# Reading a minibinder interface through its mutations

The target is a cell wall-binding repeat-containing protein from Citroniella saccharovorans, possibly a single domain of it.

Target sequence: MAGEDRFETAVKIAKEKFAGRESIFLANGHVFADALVISPVAGLLDMPILLTNADTAPKSLTEYIEEENIKAITAVGGQRMVSDKVLEELTK

Starting binder: SNLVVMQLGLDGEDDPYFRVERVRLGDTPIDVPLELDVDSGTVDAQIFLPDGTRISLRFRVPLEEEDEADRRLMFAVKAAQFIQRVLRFLARQ

Structure prediction before any mutation:
Amino acid sequence: MAGEDRFETAVKIAKEKFAGRESIFLANGHVFADALVISPVAGLLDMPILLTNADTAPKSLTEYIEEENIKAITAVGGQRMVSDKVLEELTK
Amino acid sequence: SNLVVMQLGLDGEDDPYFRVERVRLGDTPIDVPLELDVDSGTVDAQIFLPDGTRISLRFRVPLEEEDEADRRLMFAVKAAQFIQRVLRFLARQ
């Protein structure tokens, strides 16, 4: 558990606490403000929050989306926080 | 992939508090202009599908939050969630 990166940690939490969910939030993993803002809403809607780099989707995230058969993503934050390049990588 | 993606800018810099920056049906970007009225909870949306079909939606989102910032956030998210469900339904057809 210690030494795992934050992207893998978010995936572990999502798998453990949100099994079977088809919809997720996605926020920048380095500038954490958007994840914190959406967190109460995510709790009320029973949705996990996954994290990404601004310009590159982490491998753990792309594997999670595939493995859990995620159908919908709500990216929180602007293009500087979650770029179109990331969204393209996730939708290939 | 049948993944539906919506991106929300939450800072409210360009219009009254929310903007949809990207909507995707799988690897295909689509245009979904939204007009959000947080005071009434009314959403007007146009969905421009790749085959040229245009779908117009008008609906209300119930908002229970007392704090204005919380209400605006919940409004944007609930509107996006509803539109995503519509898009997922259309993608299954």

All structures here are computer models, and every effect on binding is predicted from them rather than measured.

## 1. V4I and L8K

Both mutations lie in the binder's first strand. V4 forms backbone hydrogen bonds with target K71 and I73, while L8 pairs with target A75 and G77 and rests against T74.

Predicted affinity falls sharply, so the starting design remains the incumbent. The candidate cannot be placed reliably on the target. Burying lysine's charge could be costly, but the two mutations cannot be judged separately here.

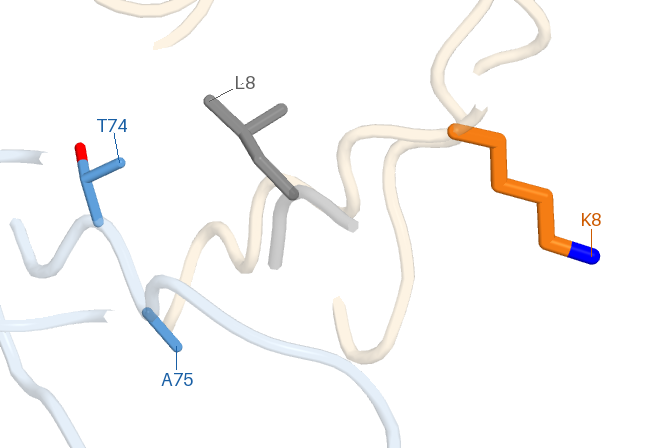
L8K near target T74 and A75, with the candidate laid onto the earlier pose: old side chain gray, new one orange, target residues blue. Each close-up shows one of several predicted models, with close polar atoms joined by dashes; a bond that most other predictions lack is treated as absent in the text.

## 2. Q84Y

From the binder's helix, Q84 hydrogen-bonds to target T74 and the backbone of I73.

The result is a large predicted loss. Tyrosine lies against target A72 and makes neither bond, suggesting that a bulky ring cannot replace a well-placed amide.

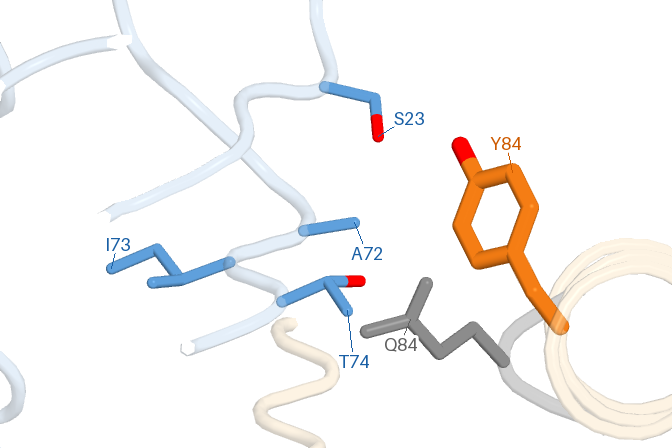
Q84Y with target S23, A72, I73 and T74.

## 3. L8R and R88F

Binder L8 sits against target T74 within the strand pairing. Helix residue R88 forms a salt bridge with target E22 and touches K71.

Predicted affinity drops steeply, and no dependable binding arrangement emerges. Both candidates with a positive charge at position 8 have fared this way, hinting at a need for a nonpolar residue, though each carries a second mutation.

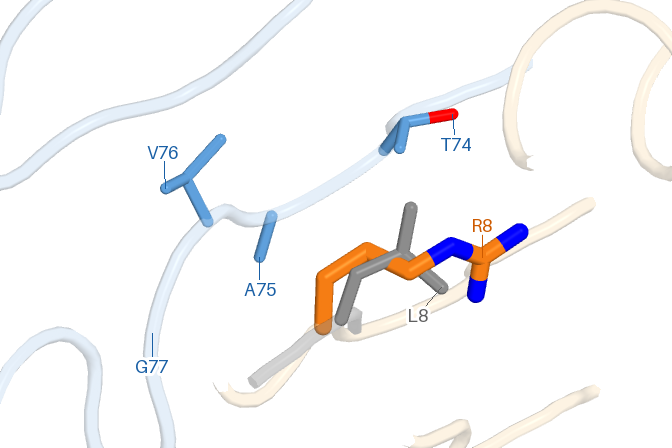
L8R with target T74, A75, V76 and G77.

## 4. Q7M

Q7, in the binder's first strand, touches target A75 and hydrogen-bonds to the backbone of G77, G78 and V82.

This candidate suffers a large predicted loss. Methionine keeps the A75 contact but not the hydrogen bonds. The target's loop probably needs a polar partner for its exposed backbone.

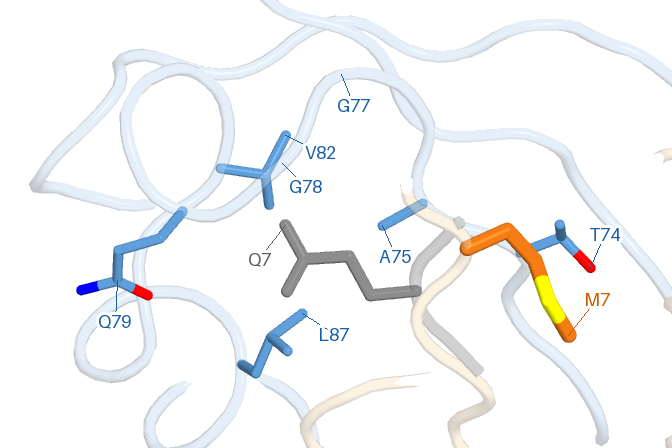
Q7M with target T74, A75, G77, G78, Q79, V82 and L87.

## 5. L73Y and R88M

On the binder's helix, L73 meets target V37 and V41, while R88 reaches target E22 and K71.

Predicted affinity falls. Y73 retains V37 but loses V41, and M88 trades the salt bridge for contact with target A72. Poorer nonpolar fit or the missing charge could be responsible.

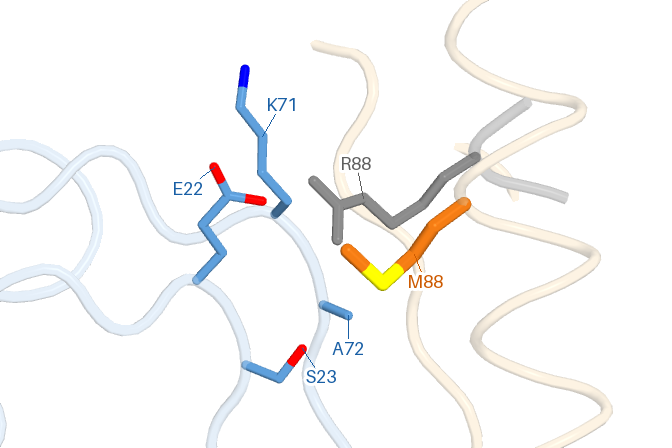
R88M with target E22, S23, K71 and A72.

## 6. M74L

Binder M74, also helical, leans against target V41.

Predicted affinity rises, and this candidate becomes the incumbent. Leucine keeps V41 and adds target L45. Its branched, less flexible side chain probably fits this nonpolar face of the target's helix more snugly.

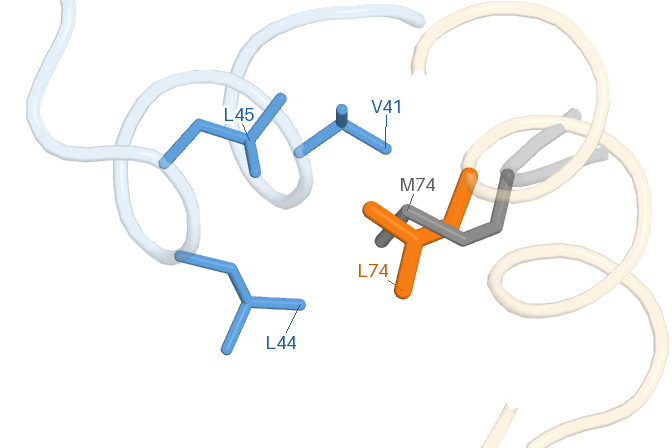
M74L with target V41, L44 and L45.

## 7. L3K

In the loop before the binder's first strand, L3 nestles among target I70, K71, A72, I73, L90 and T91.

The mutation brings a predicted loss. Lysine touches target I65 and T91 and forms a salt bridge with E66, leaving most of the old site behind. The new charge pair apparently cannot repay the lost hydrophobic burial.

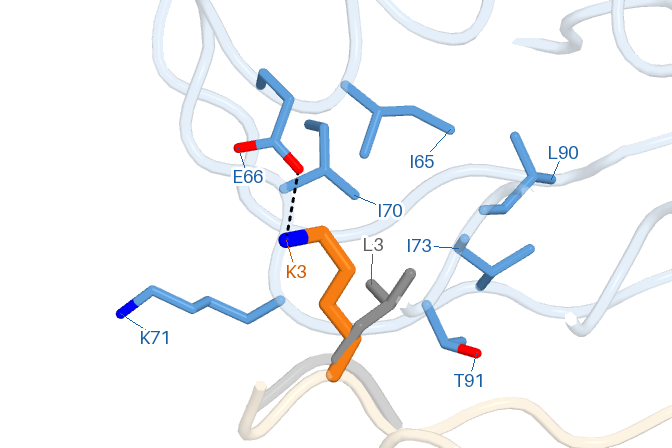
L3K with target I65, E66, I70, K71, I73, L90 and T91.

## 8. V5A and Q81R

Binder strand residue V5 fits against target I73 and L87. Helix residue Q81 only grazes target S23, L45 and M47 in the incumbent.

Together they lower predicted affinity. Alanine scarcely reaches the old partners, while arginine settles against target M47. A gap left by the smaller residue is plausible, but its effect is not isolated.

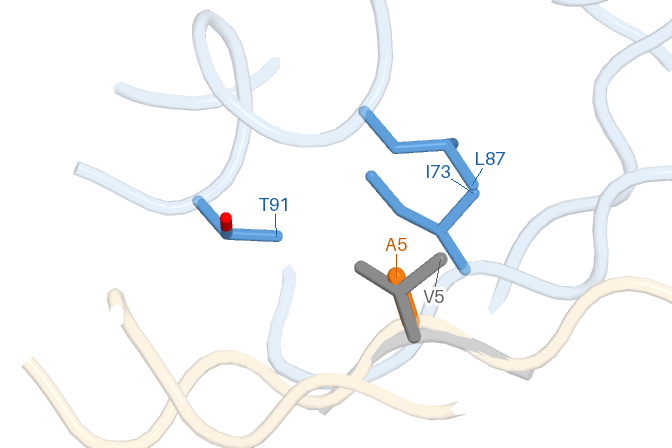
V5A with target I73, L87 and T91.

## 9. D70L

D70, on the binder's helix, makes only glancing contact with target P40 and V41.

A predicted gain makes this the new incumbent, carrying M74L and D70L. Leucine reaches target L44. It likely extends the hydrophobic contact between the helices while removing a charge from beside a nonpolar surface.

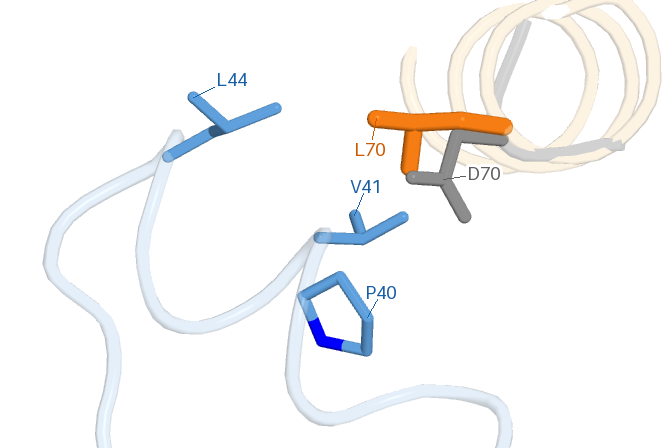
D70L with target P40, V41 and L44.

## 10. V77L

Binder V77 points from the helix toward target F25 and V41.

Predicted affinity falls a long way. Leucine adds target I38, but binder L70 loses target L44 and binder L74 loses target L45. Leucine's shape may push the helix out of position, so an added contact comes at its neighbors' expense.

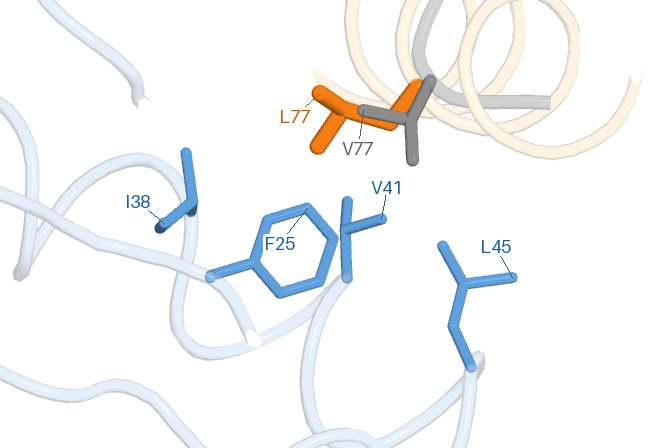
V77L with target F25, I38, V41 and L45.

## 11. V4I

This mutation now comes alone. Binder V4 pairs through its backbone with target K71 and I73.

There is a predicted loss, milder than when L8K accompanied it on the starting design. Isoleucine preserves the same backbone bonds, so the contacts do not explain the decline.

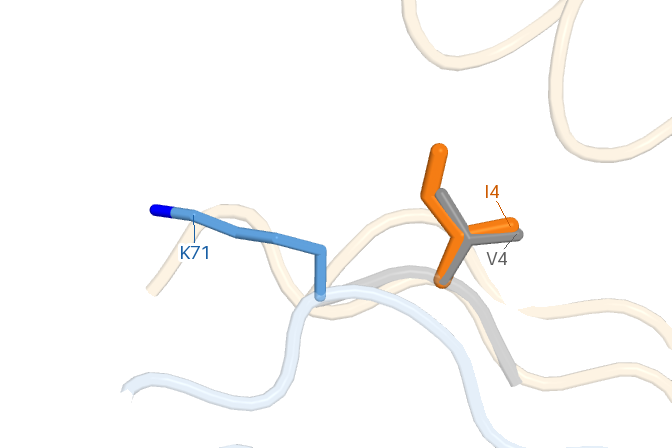
V4I beside target K71.

## 12. M6Q

M6 continues the binder's first strand, with backbone hydrogen bonds to target I73 and A75.

Predicted affinity declines. The pairing survives, but binder L8 loses target T74 and binder R24 loses target L87, while binder V5 gains target T91. A polar side chain may subtly unsettle the strand's packing.

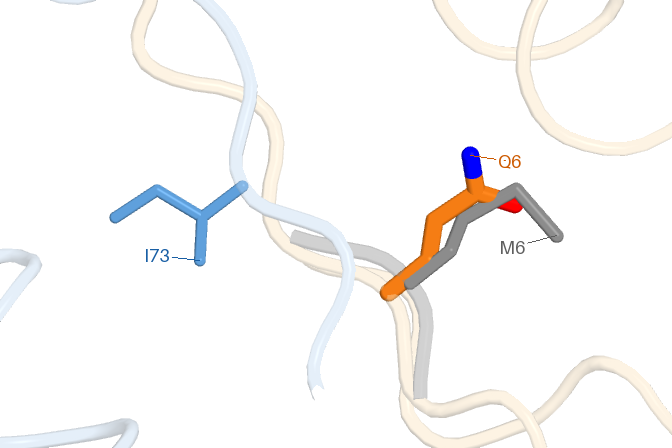
M6Q beside target I73.

## 13. V77I

Binder V77, against target F25 and V41, is this time replaced by isoleucine.

Predicted affinity is essentially unchanged, and the incumbent stays. Like leucine, isoleucine adds target I38, but the neighboring contacts survive. The two are isomers, so shape likely matters: isoleucine shares valine's branch at the beta carbon.

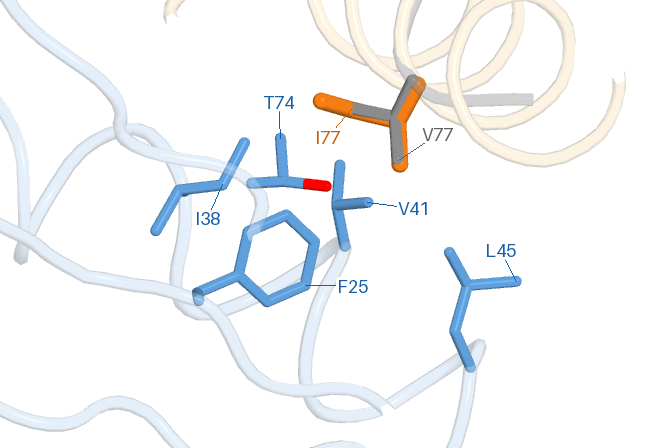
V77I with target F25, I38, V41, L45 and T74.

## 14. Q7N and L10Q

Binder Q7 touches target A75 and bonds to the backbone of the target's loop. L10, just beyond the binder's first strand, contacts target V76 in the starting model.

The pair yields a predicted gain and joins M74L and D70L in the incumbent. N7 touches target A75 and G78 and hydrogen-bonds to the backbone of G78 and V82, while Q10 has no stable target partner. Binder L8 gains a backbone bond to target G78 and binder Y17 a hydrogen bond to target D34, although binder R88 loses its salt bridge.

The shorter amide may let the loop draw closer, but neither mutation can take the credit alone.

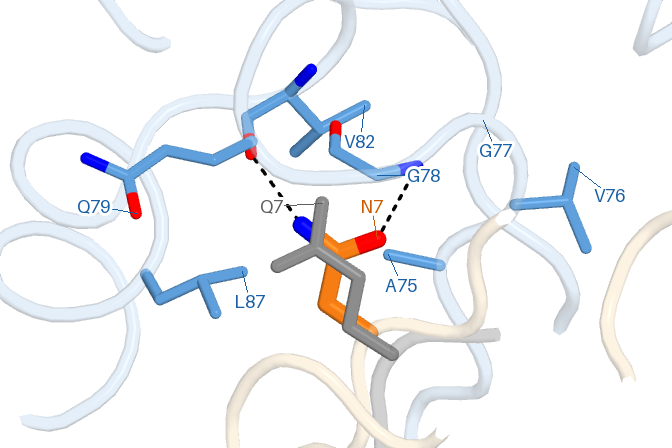
Q7N with target A75, V76, G77, G78, Q79, V82 and L87.

## 15. Q84R

Binder Q84 still hydrogen-bonds to target T74 and the I73 backbone.

A large predicted loss follows. Arginine bonds to target S23 and T74 and touches A72, but gives up the I73 bond, and binder Y17 loses its packing against target D34 and I38. Tyrosine also lost the I73 bond, suggesting that glutamine's size and reach to that backbone matter.

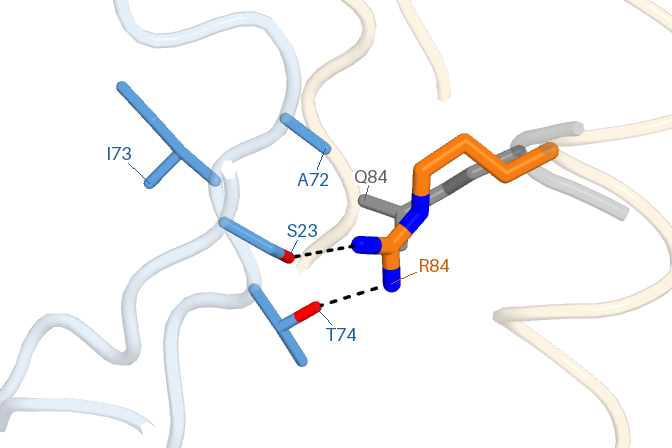
Q84R with target S23, A72, I73 and T74.

## 16. L3I and F82I

Binder L3 contacts target I70, K71, A72, I73 and T91. F82, in the binder's helix, has no lasting target contact.

Predicted affinity goes down. I3 keeps only target I73 and T91, and I82 remains out of contact. Isoleucine may fill the site at position 3 less well, or removing phenylalanine may disturb the binder's own packing.

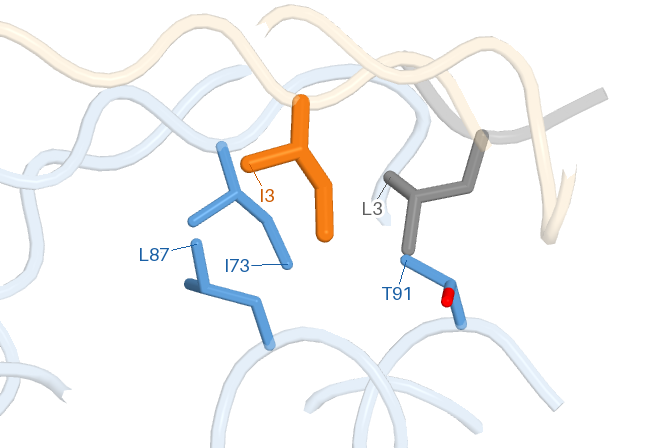
L3I with target I73, L87 and T91, the old binder laid onto the new pose.

## The final design

Candidate 14 is the best overall, combining Q7N, L10Q, D70L and M74L. It shows a large predicted gain over the start, and its interface is modelled with confidence.

Final binder: SNLVVMNLGQDGEDDPYFRVERVRLGDTPIDVPLELDVDSGTVDAQIFLPDGTRISLRFRVPLEEEDEALRRLLFAVKAAQFIQRVLRFLARQ

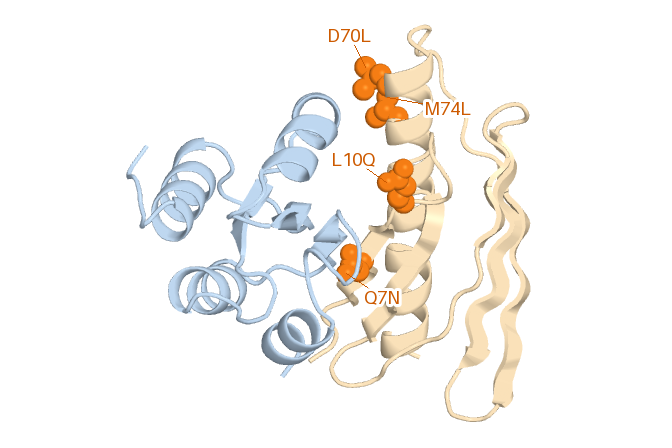
The final complex, with the target pale blue, the binder pale orange and the mutated side chains as orange spheres.

## What this target wants from a binder

The predictions favor a binder strand, residues 4 to 8, paired with the target's backbone from K71 to G78. They favor leucine at binder position 3, valine at 4 and 5, methionine at 6 and leucine at 8, though the evidence for 5 and 8 comes from paired mutations. Position 7 appears to need an amide for the target's loop backbone, with asparagine in the best design.

On the binder's helix, they favor leucines at 70 and 74, and tentatively 73, covering target V37, P40, V41, L44 and L45. Position 77 suits valine or isoleucine against target F25, and position 84 suits glutamine bonded to target I73 and T74. Binder Y17 near target D34, and R22 and R24 near target D84, also support the modelled interface but were never varied.

The predictions argue against positive charge at binder position 3 and probably 8, methionine at 7, leucine at 77, and tyrosine or arginine at 84. They favor added nonpolar contact where it leaves the existing packing and backbone bonds largely intact.